The target is a bacterial redoxin domain-containing protein.

Target sequence: MFKKVIWTGLLLAFFAVWQFSGCSKKSNEGNSKTAGTSSKQTAGAAKTSANSQTPLNKMKTNPGTEKSVNNAAPENVLSANIKQYMKKLQIQAPIKSVEAMDFTGVNLNGETVKLSDYRGKVVFLNFWATWCPWCVKEMPSMQTLLEKMQKTNGKNFVILAVDAGESKSQVVKWLKDKNLKFDFVLDPKSQINGMYGVRGLPSTYIVRKNGRILGRAVGARDWATEASYKLFEALLKE

Starting nanobody, numbered sequentially along the chain: QVQLVESGGGLVQAEGSLRLSCLVSGDVPGMGILGWYRQAPGKQREFVARIYYNGKTEYADSVRGRFTISKDNSKKTLYLQMGSLQPEDTAVYYCRLELFDEYWGQGTQVTVSS

Modelled complex:
């Protein structure tokens, strides 16, 4: 139940106030109430985006082909496992596959960083701030995850930590004496936060090697769990 | 919270044109998918058109070539330009936003008289 996860300071009670996607009532989740009717128009389903999976004789690259990439193989069991691990971690998948929006930021060394520079890697895109207690609380488990994934996969797994609305000096001061090996990105004008619709901290987007969004986690998690390790191992093998 | 408000519906004669608008308010990730759906009396709601954040569009076969979906990000407004309207286009038209959740407007009535 997530409304408790909005315990981050009042300022950050975006989610508290928000009830963003469904403050306090797991609207949609519970069941379907979602705008309810939407299910009826399964029309959506009827849009049969399925059409997007009908490639020509000759193999060609289409936006939707990654889902239909393997006609000769059984349905990907890893996809089922990924869904299971996402459920255990309360990571919400987008209704349709979408690409992560590219952005340009500056790291703590003043160097330009673009999300598109990480194509080919699994990116743990984390939105945080030094004043956010739940952000800080989850960071040790994020570091554990990072070390475990990088032990066998090197820099193909990265944590890209976007700091919400703070100056370089605030972030550097806070990082003193911390052993965090994240790739930090400054967002002092909250532009990247705004692009990603981040309404509460922490929020994490998981970006696959091909740059598409796997899902979003709102609120803190323990990332040092078997479900988490299995999830990211599966993404790294894609 | 995200809200969607449609406008621009009305009564129009066959072969006429109409432009629907949908104002999107609230904190919306830029990669959200916007679309139009419609529901005729006694029918299930059906897909009409959608537009992705990168500008790609998709249309139902029944409207391809007659309707054009577009958006203006600075005005947070989604549009549906409907041309060559026929009586079977009569329906309540709904704006939809989807990404992690889905949101619907309350709809705007379009009536095409013969």
């Amino acid at each position: 139940m997530f409304k408790k996860v909005i315990w981050t300071g009042l300022l950050l009670a975006f989610f508290a106030v928000w009830q963003f996607s469904g403050c306090s009532k797991k609207s949609n989740e519970g069941n379907s109430k979602t705008a309810g009717t939407s299910s009826k128009q399964t029309a959506g389903a009827a849009k049969t985006s399925a059409n997007s999976q009908t490639p020509l004789n000759k193999m060609k690259t289409n936006p939707g082909t990654e889902k239909s990439v393997n006609n000769a193989a059984p349905e990907n069991v890893l996809s089922a496992n990924i869904k299971q691990y996402m459920k255990k971690l309360q990571i919400q998948a987008p209704i349709k596959s979408v690409e992560a929006m590219d952005f340009t930021g500056v790291n703590l060394n003043g160097e330009t960083v673009k999300l598109s520079d990480y194509r080919g890697k699994v990116v743990f895109l984390n939105f945080w701030a030094t004043w956010c207690p739940w952000c800080v609380k989850e960071m040790p488990s994020m570091q554990t995850l990072l070390e475990k994934m990088q032990k066998t996969n090197g820099k193909n797994f990265v944590i890209l930590a976007v700091d919400a609305g703070e100056s370089k000096s605030q972030v550097v001061k806070w990082l003193k004496d911390k052993n965090l090996k994240f790739d930090f990105v400054l967002d002092p004008k909250s532009q990247i936060n705004g692009m990603y619709g981040v309404r509460g901290l922490p929020s994490t987007y998981i970006v696959r090697k091909n740059g598409r969004i796997l899902g979003r986690a709102v609120g803190a998690r323990d990332w040092a769990t078997e479900a988490s390790y299995k999830l990211f191992e599966a993404l790294l093998k894609e | 919270q995200v809200q969607l408000v449609e406008s621009g519906g009305g009564l129009v004669q066959a072969e006429g044109s109409l432009r629907l608008s949908c104002l999107v308010s609230g904190d919306v990730p830029g990669m959200g998918i916007l679309g139009w759906y419609r529901q005729a009396p006694g029918k299930q709601r059906e897909f009409v058109a959608r537009i992705y954040y990168n500008g790609k569009t998709e249309y139902a076969d029944s409207v391809r070539g007659r309707f054009t979906i577009s958006k203006d990000n600075s005005k947070k407004t989604l549009y549906l330009q409907m041309g060559s309207l026929q009586p079977e286009d009569t329906a309540v038209y709904y704006c939809r936003l989807e990404l992690f959740d889905e949101y619907w407007g309350q709809g705007t009535q379009v009536t095409v008289s013969s």

Everything said here about structure and binding comes from computational prediction, not measurement.

## Round 1: Positions 53, 56 and 100

What happens when the nanobody takes Y53K and K56R in CDR2, together with F100Y in CDR3?

Prediction: The combination is predicted to destabilize the complex greatly, and no reliable binding geometry emerges. The binder's Y53 originally rests against target E99 and M101, while K56 has no consistent partner. Its F100 nestles among target Q92, A93, P94, Y205, G215 and R216. Either aromatic site could be responsible, but the effects cannot be separated.

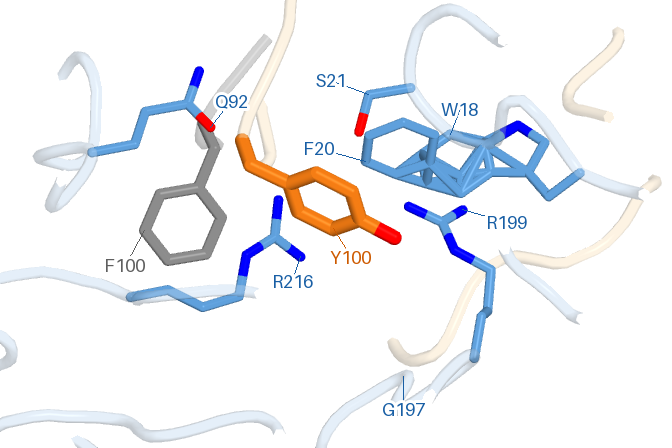
F100Y near target Q92, G197, R199 and R216, with the old side chain gray, the new one orange and target residues blue. Dashes in these pictures mark polar contacts in a single prediction; the text counts only contacts that most of the models share.

## Round 2: Positions 30, 50 and 99

How does the starting design respond to G30P in CDR1, R50K in CDR2 and L99M in CDR3?

Prediction: Stability is expected to stay about the same, and the substitutions are not kept. Proline, which has no amide hydrogen, trades glycine's backbone hydrogen bond with target M195 for packing against target M195, Y196 and G197. K50 still puts a positive charge near target K96. M99 keeps the backbone bond to target I95 and the contact with V98, adding P94. The pose shifts, and binder E98 loses its salt bridge to target K96, so gains and losses may cancel.

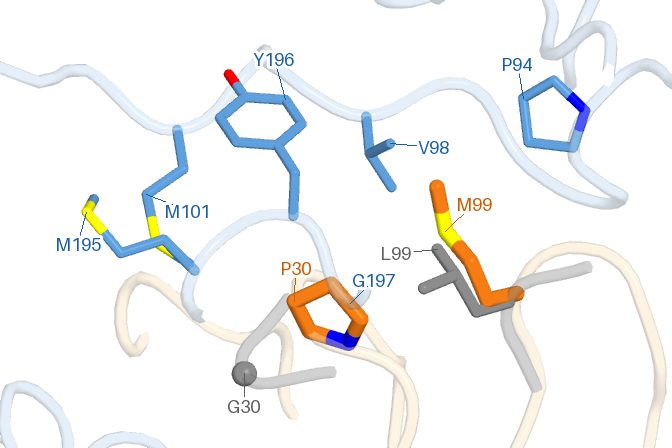
L99M and G30P with target P94, V98, M195, Y196 and G197.

## Round 3: Positions 31, 53 and 100

What about M31Y in CDR1, combined with Y53F and F100K?

Prediction: A large destabilization is predicted, with no dependable pose. The binder's M31 normally lies against target M101, Y196 and I213. Here that flexible side chain becomes a rigid ring, while position 100 exchanges its ring for a positive charge near target R216. Either could be costly, and the effect of removing Y53's hydroxyl is unknown.

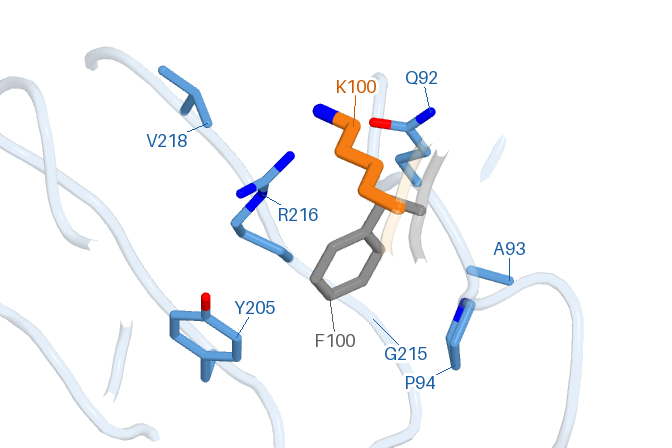
F100K with target Q92, P94, Y205 and R216.

## Round 4: Positions 30, 31 and 102

Where do G30S and M31L in CDR1, plus E102D in CDR3, take the design?

Prediction: They are predicted to destabilize the complex. S30 retains the backbone bond to target M195, L31 extends its packing to target A100 and Y205, and D102 settles against target I95, which E102 only grazed. However, the binder shifts and its E98 loses the salt bridge to target K96. Round 2 tolerates that same loss, so the contacts do not fully explain the result.

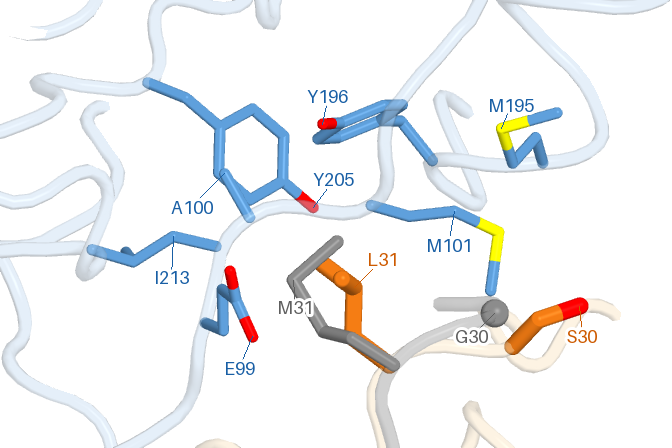
M31L and G30S with target A100, M101, M195, Y196 and Y205.

## Round 5: Positions 32, 53 and 101

What follows from one substitution in each loop: G32A, Y53H and D101E?

Prediction: This set is predicted to stabilize the complex, and all three carry forward into the best design so far. H53 preserves tyrosine's packing on target E99 and M101 and adds a hydrogen bond to the E99 backbone. Position 32 has no lasting target contact before or after. The binder's E101 gives up aspartate's hydrogen bond to target Q92 but also sheds an unfavorable approach to target E29. No single substitution can yet be credited.

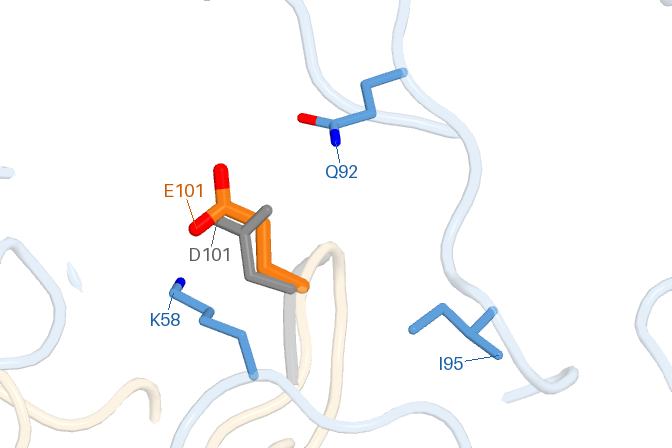
D101E with target K58, Q92 and I95.

## Round 6: Position 101

What does the reversal E101D do by itself?

Prediction: The modelled stability is essentially unchanged, so E101 stays. Aspartate restores the hydrogen bond to target Q92, while binder D27 loses a salt bridge to target R199. Since either acid serves, the previous gain probably comes from G32A, Y53H or both.

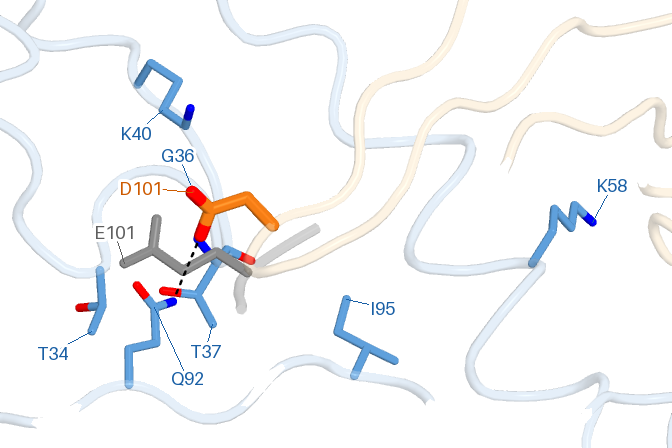
E101D with target K58, Q92 and I95.

## Round 7: Position 99

How does L99Q, in CDR3, compare with the best design so far?

Prediction: It is predicted to destabilize the complex. The backbone bond to target I95 survives, but leucine's packing against target V98 disappears, and a new salt bridge from binder E101 to target R216 does not compensate. With methionine tolerated in round 2, this position appears to prefer a nonpolar side chain.

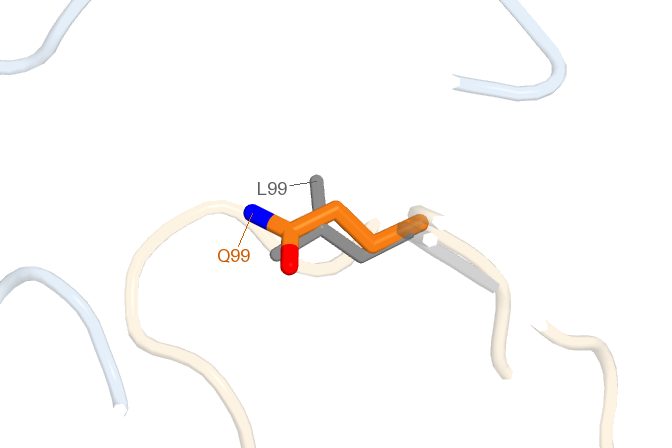
L99Q, with no target residue near enough to be drawn.

## Round 8: Position 100

What is the effect of F100V alone?

Prediction: Valine is predicted to destabilize the complex severely, leaving no trustworthy pose. Phenylalanine spans a pocket running from target Q92 and P94 to Y205 and R216, and its backbone hydrogen-bonds to Q92. Valine is also hydrophobic, but is probably too short to fill that space.

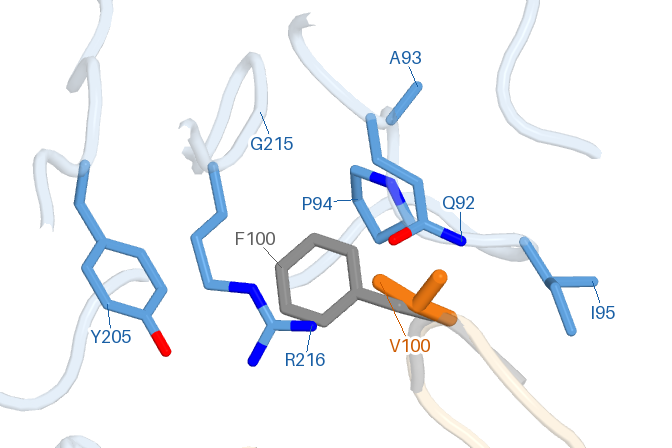
F100V with target Q92, P94, Y205 and R216.

## Round 9: Positions 50, 54 and 98

How do R50P and N54I in CDR2 fare alongside E98T in CDR3?

Prediction: Together they are expected to destabilize the complex. P50 removes a repulsion with target K96, but also arginine's packing against it. I54 cannot make asparagine's hydrogen bond to target E99, and neutral T98 cannot form the salt bridge to target K96. These losses seem to outweigh the relief, though proline could also strain the binder's fold.

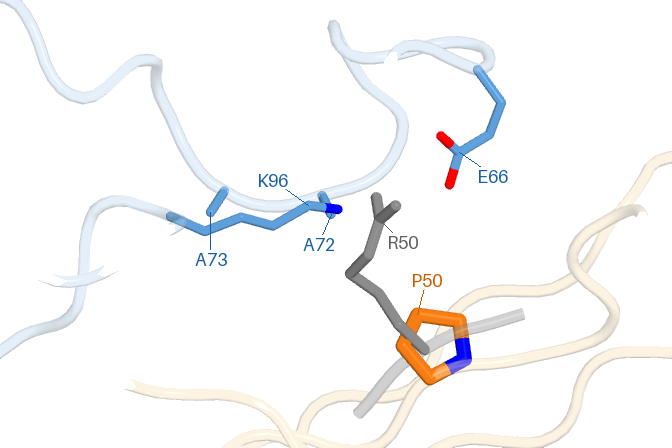
R50P with target E66, A72, A73 and K96.

## Round 10: Position 31

What does M31Y do without other substitutions?

Prediction: The result is a large predicted destabilization. Tyrosine keeps methionine's contacts with target M101 and Y196, and even packs against and hydrogen-bonds to target Y205. Yet the pose moves, breaking the salt bridge between binder E98 and target K96. The bulky ring may fit only by displacing the rest of the interface.

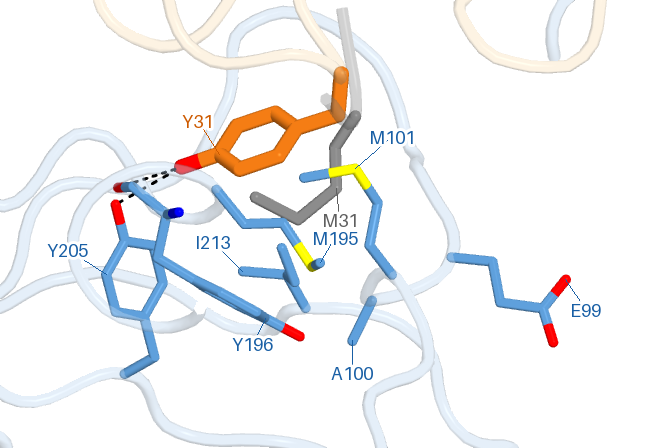
M31Y with target M101, Y196, Y205 and I213.

## Round 11: Positions 33, 98 and 103

What comes of I33L in CDR1, with E98K and Y103E in CDR3?

Prediction: The trio is predicted to destabilize the complex, and the binder adopts a different pose. I33 lies against target K96 and V98, whereas L33 merely brushes K96. K98 packs against target I95 and K96, but turns attraction to that lysine into repulsion. Position 103 makes no persistent contact either way, leaving lost packing and charge reversal as the likelier causes.

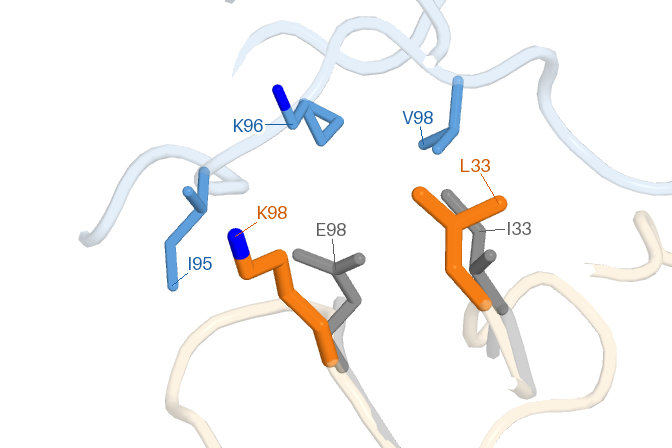
E98K and I33L with target I95, K96 and V98.

## Round 12: Position 52

What happens with Y52R in CDR2?

Prediction: Arginine is predicted to stabilize the complex and joins the best design so far. Tyrosine only skims target A73, K96 and S97, while arginine hydrogen-bonds to the S97 backbone. That bond apparently outweighs the like charge of nearby target R212.

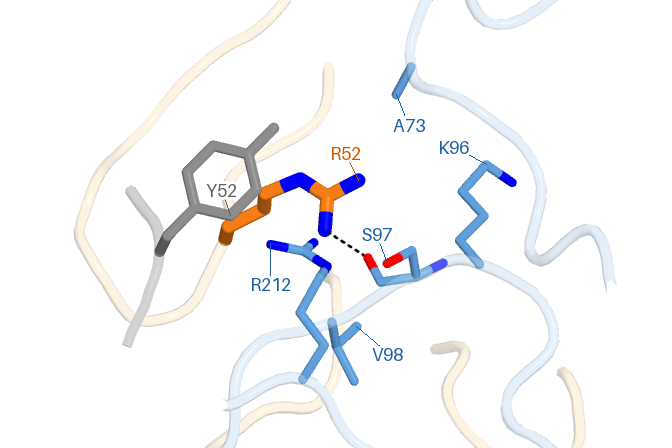
Y52R with target A73, K96, S97 and R212.

## Round 13: Position 52

And if that position becomes glutamine, R52Q?

Prediction: The substitution is predicted to destabilize the complex, so R52 remains. Glutamine avoids the repulsion from target R212, but loses the bond to target S97 and makes only glancing contact with A73. Arginine's reach and hydrogen-bond donors seem to be what matter.

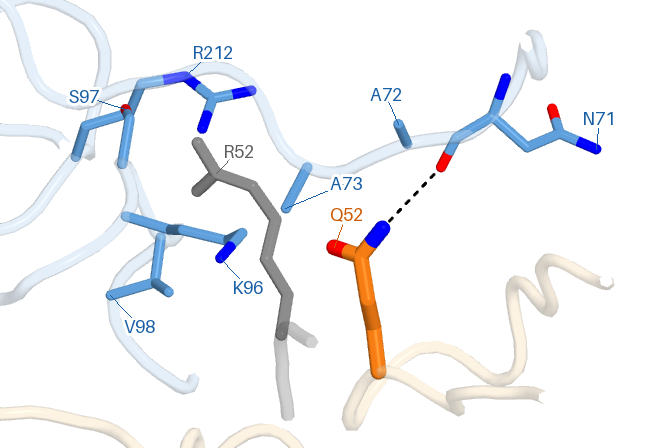
R52Q with target A73, S97 and R212.

## Round 14: Position 29

How does the complex respond to P29N in CDR1?

Prediction: Asparagine is expected to stabilize it and is carried forward. It retains proline's packing on target Y196 and G197 while adding hydrogen bonds to the Y196 backbone and to target Y205. Binder M31 also gains contact with target A100, Y205 and I213, suggesting that the whole loop seats better.

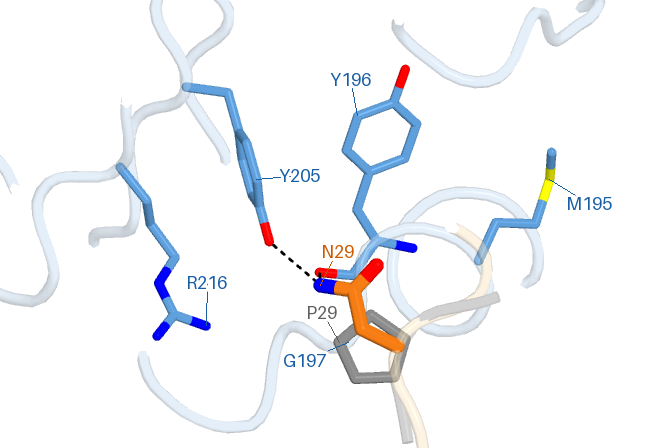
P29N with target Y196, G197 and Y205.

## Round 15: Position 100

What does F100L do to the best design so far?

Prediction: Leucine is predicted to destabilize the complex sharply, and no convincing pose is found. Although larger than valine, it presumably cannot replace the flat ring among target P94, Y205 and R216.

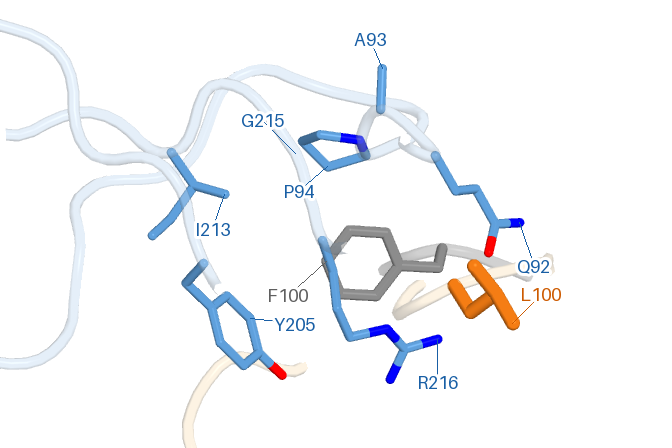
F100L with target Q92, P94, Y205 and R216.

## Round 16: Position 100

What about a larger ring, F100W?

Prediction: Tryptophan is predicted to destabilize the complex, though less than leucine. It packs against the same target residues as phenylalanine but loses the backbone bond to target Q92. As the pose shifts, binder N29 loses its packing on target Y196 and G197 and its bond to Y205. The extra bulk probably pushes the binder out of position.

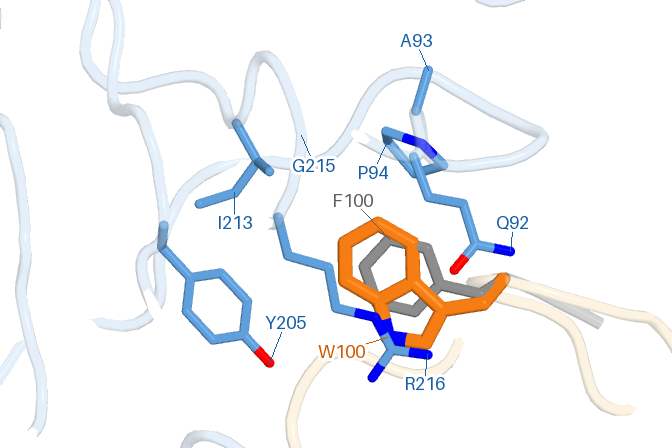
F100W with target Q92, P94, Y205 and R216.

## What the target wants

The best design overall comes from round 14 and carries P29N, G32A, Y52R, Y53H and D101E. It has a confidently modelled interface and is predicted to form a much more stable complex than the starting nanobody.

Final sequence: QVQLVESGGGLVQAEGSLRLSCLVSGDVNGMAILGWYRQAPGKQREFVARIRHNGKTEYADSVRGRFTISKDNSKKTLYLQMGSLQPEDTAVYYCRLELFEEYWGQGTQVTVSS

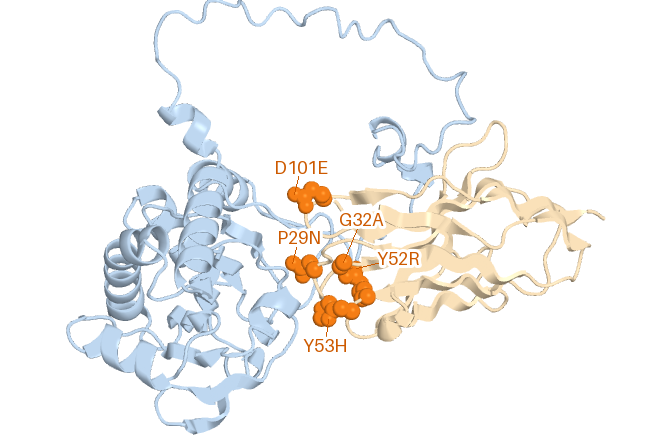
The whole final complex, with the target pale blue, the binder pale orange and side chains that differ from the start as orange spheres.

The predictions favor a core of well-fitted nonpolar side chains: binder F100 in the pocket around target P94, Y205 and R216, flexible binder M31 against target M101, Y196 and I213, and binder L99 and probably I33 against target V98.

Around this core, they favor polar side chains that reach the target's backbone: N29 to target Y196, R52 to target S97 and, less certainly, H53 to target E99. The binder's own backbone bonds to target M195 through G30 and to target I95 through L99. An acid at binder position 98 complements target K96, while binder Y37 and R96 engage target E66, a pairing left untested. Either acid suits binder position 101.

The predictions argue against smaller aliphatic residues or tryptophan at binder position 100, tyrosine at 31, glutamine at 52 or 99 and, tentatively, a positive charge at 98. An added contact appears to help only when the rest of the interface stays well seated.